# Editing a nanobody against a bacterial prolyl isomerase

A lone tryptophan, set in a helix, marks the site on the peptidyl-prolyl cis-trans isomerase of Candidatus Planktophila dulcis that this nanobody is designed to cover. The site also includes strands bearing aromatic side chains and a loop rich in glycine and alanine. Every structure and effect described here is computed by a prediction model, with no measurement of binding.

Target sequence: MKMSGTSATVLPVVSAVAGQAPTISKPEGTPPAELSFTDVIVGTGAEVLPSSTLTVHYTLMAWSTGKIIESSWSGQPATFPLAQVVEGWQKGLPGAKEGGRRLLILPPSMGYGSAGAGPIGPDETLIFAVDIIGVA

Starting nanobody: EVQLVESGGGLVQAGGSLRLFCAASGFTVSYYDMAWLRQAPGKRREWVALIFLAGGTYYADSVKDRFTISRDNAKNTVSLQMNSLKPEDTAIYFCARLEPDSEWLWGQGTQVTVSS

Co-folded model of the target and the binder:
Amino acid sequence: MKMSGTSATVLPVVSAVAGQAPTISKPEGTPPAELSFTDVIVGTGAEVLPSSTLTVHYTLMAWSTGKIIESSWSGQPATFPLAQVVEGWQKGLPGAKEGGRRLLILPPSMGYGSAGAGPIGPDETLIFAVDIIGVA
Amino acid sequence: EVQLVESGGGLVQAGGSLRLFCAASGFTVSYYDMAWLRQAPGKRREWVALIFLAGGTYYADSVKDRFTISRDNAKNTVSLQMNSLKPEDTAIYFCARLEPDSEWLWGQGTQVTVSS
Repeated sequence: MKMSGTSATVLPVVSAVAGQAPTISKPEGTPPAELSFTDVIVGTGAEVLPSSTLTVHYTLMAWSTGKIIESSWSGQPATFPLAQVVEGWQKGLPGAKEGGRRLLILPPSMGYGSAGAGPIGPDETLIFAVDIIGVA
Repeated sequence: EVQLVESGGGLVQAGGSLRLFCAASGFTVSYYDMAWLRQAPGKRREWVALIFLAGGTYYADSVKDRFTISRDNAKNTVSLQMNSLKPEDTAIYFCARLEPDSEWLWGQGTQVTVSS
């Protein structure tokens, strides 16, 4: 019986120019099994809390294709109570600060799961670059 | 308490137009990804249109350039403008609030029948 090797994971690289829509490089290999998050730009303003209402810009890329699925940068920022959006944002955004940009990599269980959603297929890993514009 | 109610369905001749409405209560539509799906007789439920939280839209190829999803945050509604209707658009149309891991909130559906 032949055992397949695993591909090395190459995480996306996100541009760090504040005020401009990010570029996100296509990842390679097996996505992280658990939520991961990293500040691409460290913000200096108010800290995101689980109870916060946020105003953000974001870019969404599907891991499997490297295609941009959705971006708020073509319009106005999105405003929402953090407690009412997908789990990966609820767990991945606290601790970010206003003015920052956070890369989130969400396993399917913290995104749209086995059902998917429109252009997002089943069991898709989601890559978000999230700019924190306001924290209330 | 939390619910979606579709309206605007009916019988229309091919080439005609209809506008469907989805009224949400108990939650704010702009905080969620929202969708329209449809189920034709003998077929599986299929995607029609999606509006993402930030307002971006996606359409199934079969309806692209004919259907427009939109949202009215002041009225807490999502709508589907359907133009250039074809008999193959005949289906029950459902509004949905998208949820991780498959417990989507659904409306009751509204019948659209396109006669040739």

Numbering is sequential along each chain and follows no antibody scheme. In the starting model, the nanobody's first binding loop, CDR1, meets target F80, P81, Q84 and Y112. CDR2 spreads across the target's strands and reaches the glycine-rich loop, which framework residues W47 and L50 also touch. CDR3 rests P100 on target V86. Each step edits the running best, initially this starting design.

Step 1. F52E, in CDR2, ranks far worse. The phenylalanine lies against target I69, E70, P119 and I120, whereas the glutamate variant cannot be placed reliably on the target. A negative charge probably suits this patch poorly, since the surface is mostly nonpolar and already holds an acidic residue.

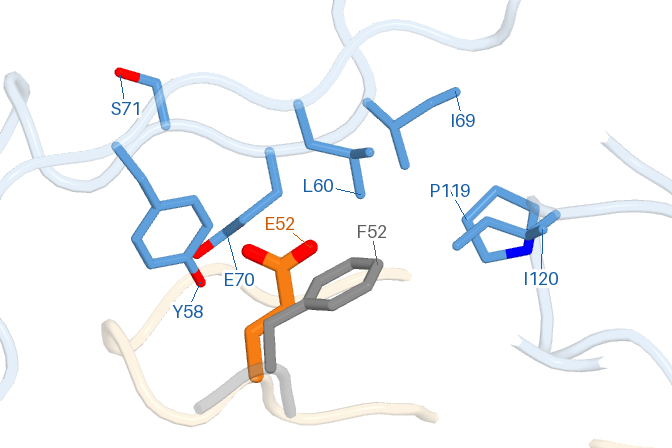
F52E, laid onto the earlier design's pose, with the old side chain gray, the new one orange and target residues including I69, E70, P119 and I120 blue. In every panel, a dashed line is a polar contact in that particular model; the text goes by what most predictions agree on, which may be fewer bonds.

Step 2. D101L, in CDR3, leaves predicted binding about the same. The aspartate only grazes target S109, while leucine rests against E87, S109 and M110, and binder P100 gains contact with target Y112. Additional contact does not always bring an advantage, and the edit is not kept.

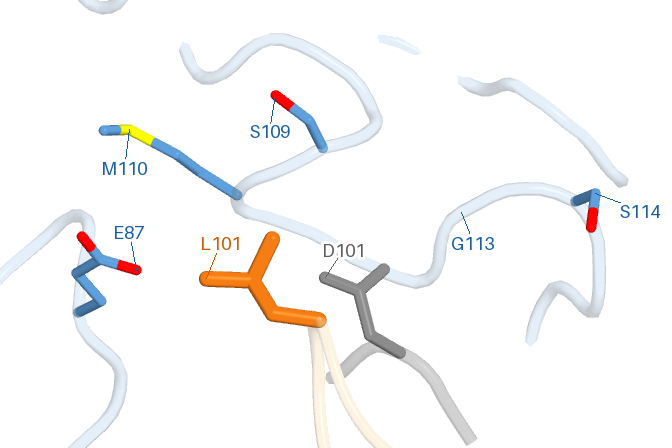
D101L beside target E87, S109 and M110.

Step 3. D33G, in CDR1, ranks about level with the running best. The hydrogen bond to target Y112 disappears, as does the contact of binder P100 with target V86. Meanwhile binder F52, L53 and A54 gain contacts with target Y112, Y58 and E70, respectively, which may offset the loss. D33 stays.

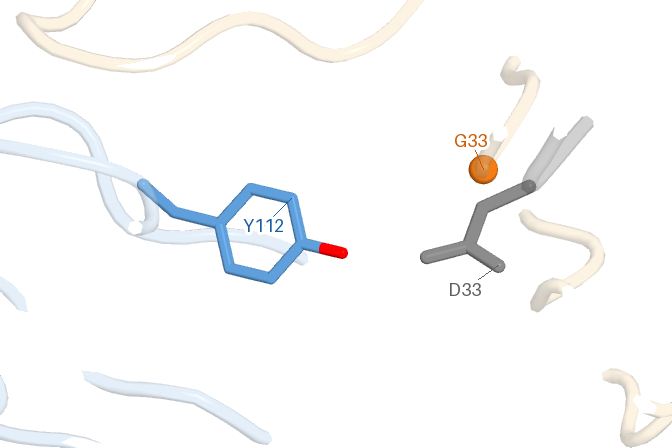
D33G with target Y112.

Step 4. F52I is expected to reduce affinity sharply. The ring's contacts with target I69, E70, P119 and I120 give way to an uncertain binding arrangement. Because isoleucine is also nonpolar, hydrophobicity alone seems insufficient here, and the reach or flat shape of the ring may matter.

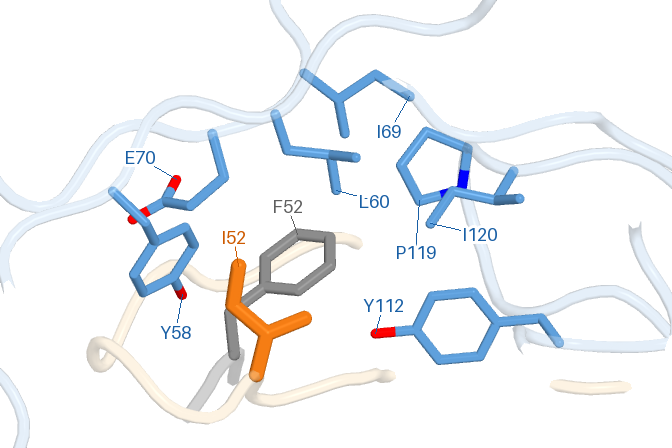
F52I among target I69, E70, Y112, P119 and I120.

Step 5. Y31R and D33G together, both in CDR1, make a poorer predicted binder. They remove a ring that lies on target F80, P81 and Q84 and the hydrogen bond to target Y112, and no dependable pose emerges. Since D33G alone changes little, suspicion falls on Y31R, although the combination could be responsible.

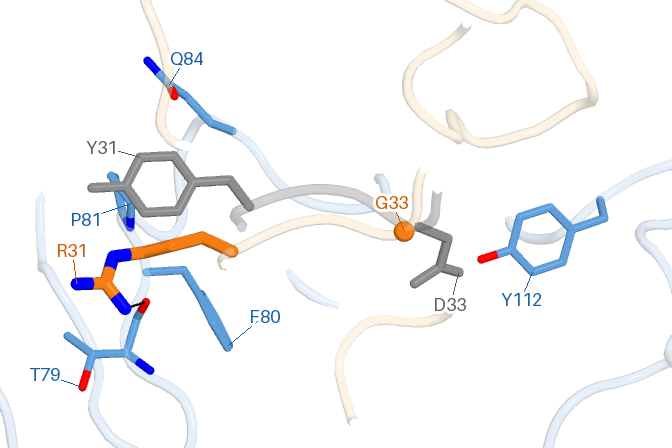
Y31R and D33G with target F80, P81, Q84 and Y112.

Step 6. G56H, in CDR2, has little effect on expected affinity. Glycine makes a backbone hydrogen bond to target E70. Histidine leans on target E70 and S71 and hydrogen-bonds to S74 and the S71 backbone, while the backbone of binder A54 picks up a bond to E70. There appears to be room for a side chain, but without a clear benefit, so G56 remains.

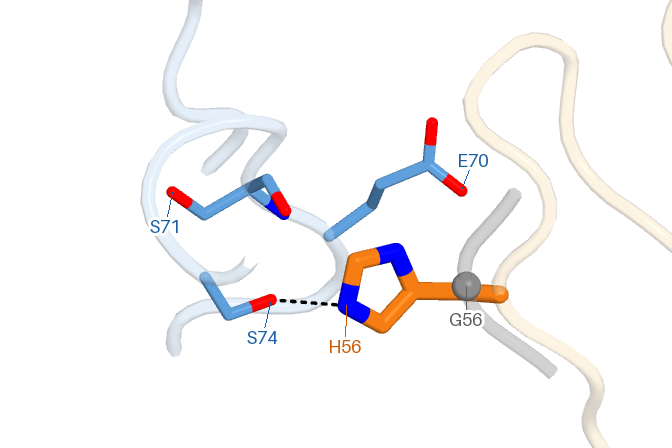
G56H next to target E70, S71 and S74.

Step 7. Y31T is predicted to diminish binding. Without the tyrosine against target F80, P81 and Q84, the nanobody's placement becomes doubtful. Aromatic rings often fit well against proline and phenylalanine, and neither threonine nor arginine supplies one, which could explain both this result and step 5.

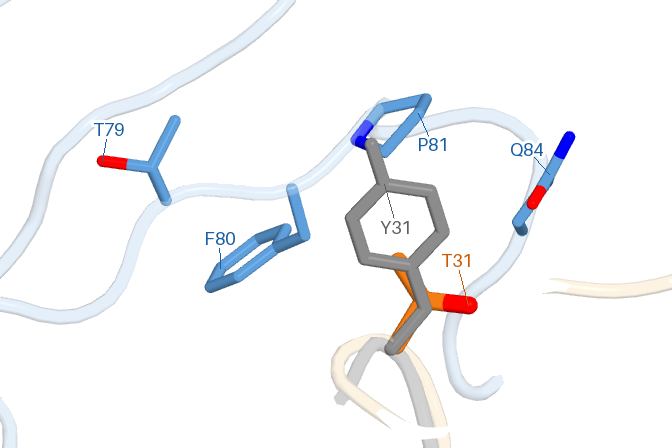
Y31T facing target T79, F80, P81 and Q84.

Step 8. With S102D, in CDR3, the ranking is essentially unchanged. Serine just brushes target A115, whereas aspartate forms a hydrogen bond to target S114. Such a bond may only repay the cost of drawing a charged group away from water. The edit is set aside.

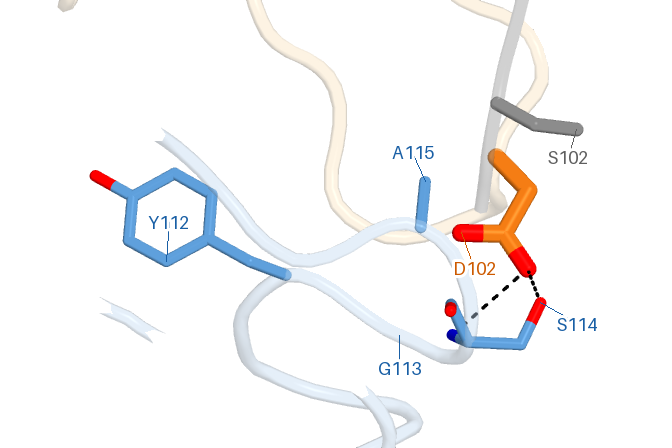
S102D along target Y112, G113, S114 and A115.

Step 9. The CDR2 pair F52Y and G56S ranks worse. Both original residues touch target E70, F52 through packing and G56 through its backbone, but the variant's pose is too uncertain to show what replaces these contacts. This step cannot separate the two edits, and the starting design is still the running best.

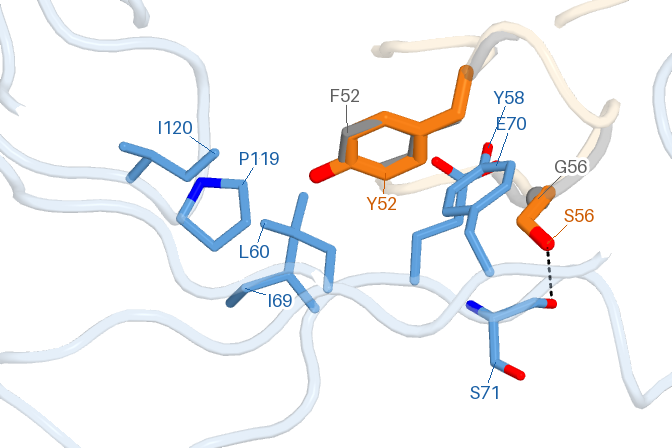
F52Y and G56S with target I69, E70, S71 and P119.

Step 10. S102G is predicted to boost binding. Position 102 trades a faint contact with target A115 for equally faint ones with G111, Y112 and G113. The larger changes occur elsewhere in CDR3: L98 meets target V86, W104 settles on target Y112, and P100 exchanges its V86 contact for a backbone-to-backbone hydrogen bond with target E87. Glycine's small size and backbone freedom plausibly let the loop seat itself in a way that serine and aspartate do not. The variant becomes the running best.

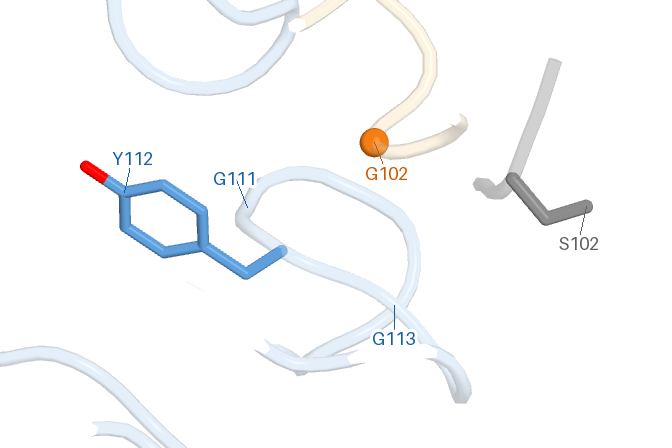
S102G near target G111, Y112 and G113, with the old binder laid onto the new pose.

Step 11. Binder edits Y58W in CDR2 and E99Q in CDR3 yield a better predicted binder. Tryptophan covers target G118 and P119 as tyrosine did, and its broader ring may fit their shallow surface more fully. Position 99 has no lasting target contact before or after, though removing its charge could act indirectly. Neither edit can be credited alone, and both are carried forward.

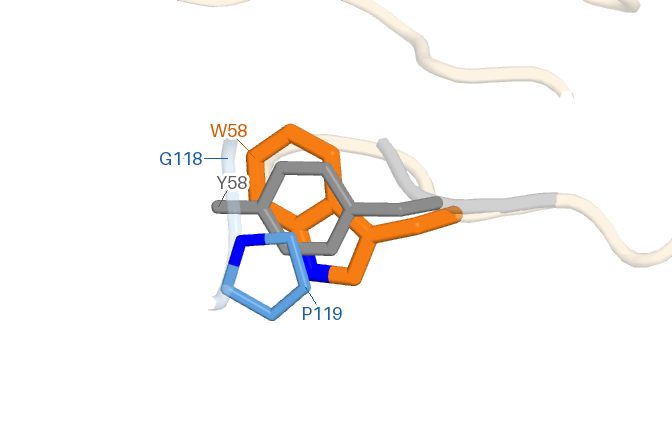
Binder Y58W against target G118 and P119.

Step 12. A54N in CDR2, combined with L98V in CDR3, is expected to reduce affinity greatly. A54 fits against target Y58 and S72, with a backbone hydrogen bond to that tyrosine, while L98 touches target V86 and Y112. The variant has no trustworthy pose. Asparagine may crowd the first site or valine may fall short of the second, but their shares are unknown. Neither is kept.

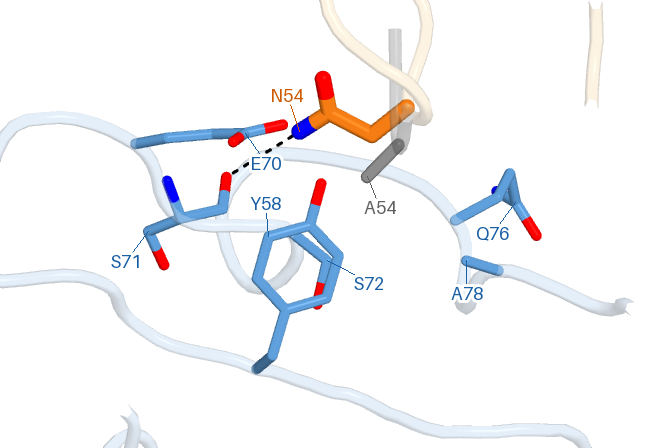
A54N among target Y58, E70, S72 and A78.

Step 13. Y32S, in CDR1, is expected to enhance affinity. The tyrosine's hydrogen bond to target Q84 is lost, and serine makes no persistent contact of its own. However, binder Y31 now lies against Q84, binder W47 reaches target G116, and binder L53 meets target Y58. Removing a bulky side chain may let the neighboring surfaces fit more closely. Y32S joins the running best.

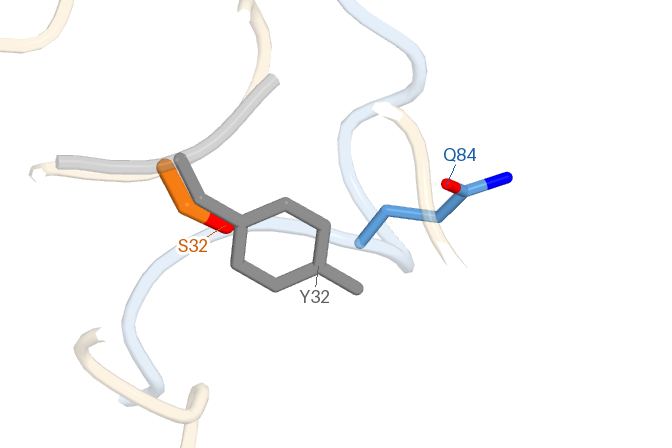
Y32S with target Q84.

Step 14. F52L produces a far poorer predicted binder. In the running best, phenylalanine contacts target I69 and E70, and leucine retains only E70. Together with the isoleucine result, this suggests that a branched aliphatic side chain cannot cover the patch as a flat ring does. F52 is retained.

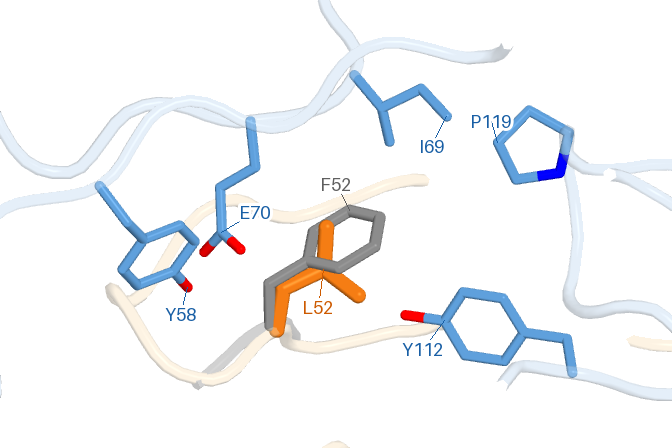
F52L beside target Y58, I69, E70 and P119.

Step 15. P100L and W104Y, both in CDR3, are together predicted to diminish binding. Proline contacts target V85 and shares a backbone hydrogen bond with target E87; leucine loses that bond and merely skims V85 and Q90. At position 104, tyrosine keeps the hydrogen bond to the backbone of target G116 and adds one to that of Y112, but rests on A115 instead of Y112 and A117. Binder D101 also comes close to the similarly charged target E87. Lost packing and repulsion could both contribute, and the pair is dropped without either edit being singled out.

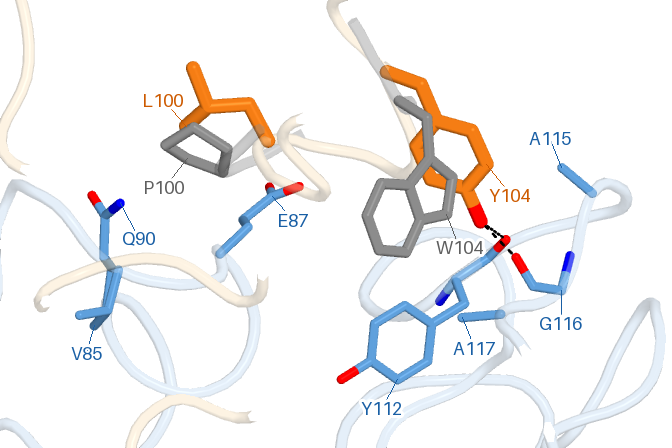
P100L and W104Y with target V85, E87, Y112, G116 and A117.

Step 16. G102R ranks far worse. Glycine lightly touches target G111, Y112 and G113, while arginine finds no stable partner. Binder W47, L50 and P100 lose their respective contacts with target G116, A117 and V85. P100 shifts onto target G111 and Y112, and binder F52 gains target P119. The long, charged side chain seems to disturb the fit well beyond its own position, so G102 stays.

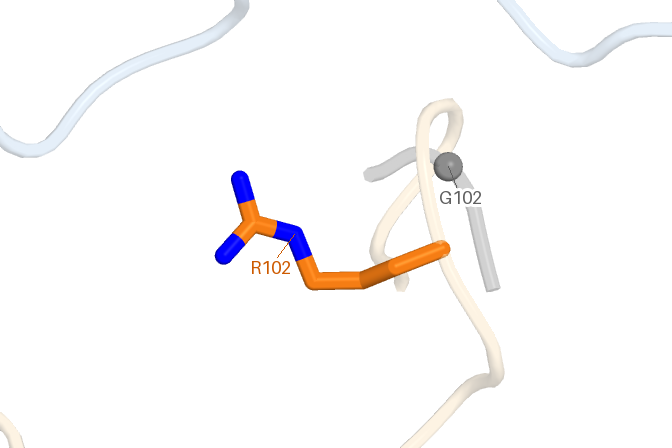
G102R, with the old binder laid onto the new pose and no target residue near enough to draw.

Step 17. F52Y on its own leaves expected affinity about where it was. Tyrosine preserves the contacts with target I69 and E70, supporting the inference that this position needs an aromatic ring. The result also casts suspicion on G56S in step 9, although the surrounding design has changed since then. The running best keeps F52.

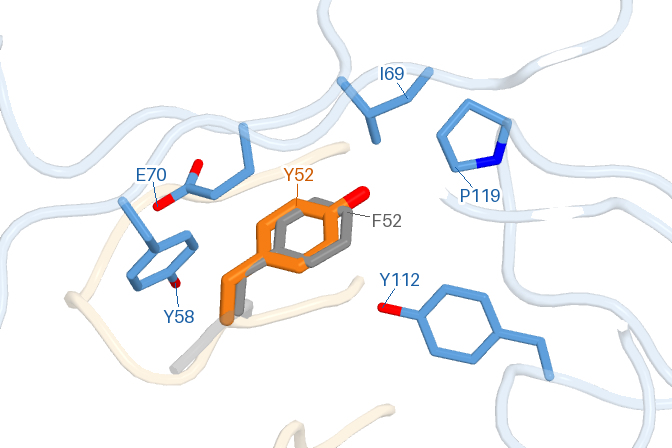
F52Y beside target Y58, I69, E70 and P119.

The best design overall carries Y32S, Y58W, E99Q and S102G. It ranks far better than the starting nanobody, and its interface is predicted with confidence.

Final nanobody: EVQLVESGGGLVQAGGSLRLFCAASGFTVSYSDMAWLRQAPGKRREWVALIFLAGGTWYADSVKDRFTISRDNAKNTVSLQMNSLKPEDTAIYFCARLQPDGEWLWGQGTQVTVSS

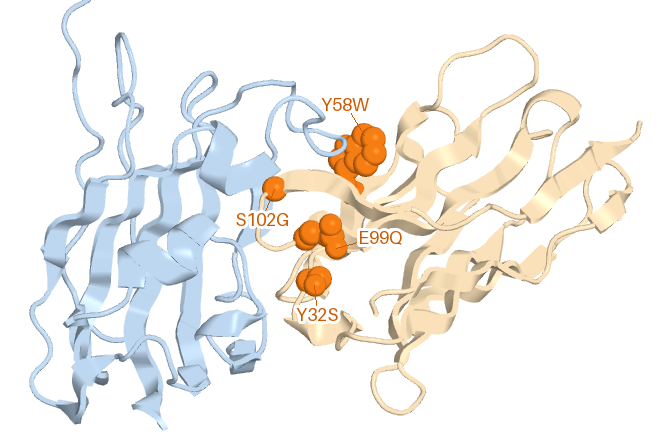
The whole final complex, with the target pale blue, the binder pale orange and side chains that differ from the start as orange spheres.

The predictions favor a binder that lays aromatic rings on several patches of this target: Y31 on target F80, P81 and Q84, phenylalanine or tyrosine at position 52 on target I69 and E70, and W58 on target G118 and P119. Binder L53 adds nonpolar contact with target Y58, F80 and the site's tryptophan, W89, while binder W47 and L50 meet the loop around target A117. Binder A54, L98, P100 and W104 supply further packing and backbone hydrogen bonds and appear worth preserving, though they are tested only in pairs.

Small residues are favored beside these contacts, with serine at binder position 32 and glycine at 102, probably because they let their neighbors settle. Extra contacts at binder positions 56 and 101 bring no clear predicted gain. The changes to avoid are replacing the ring at position 31 or 52 with a nonaromatic side chain and placing a long, charged residue such as arginine at 102.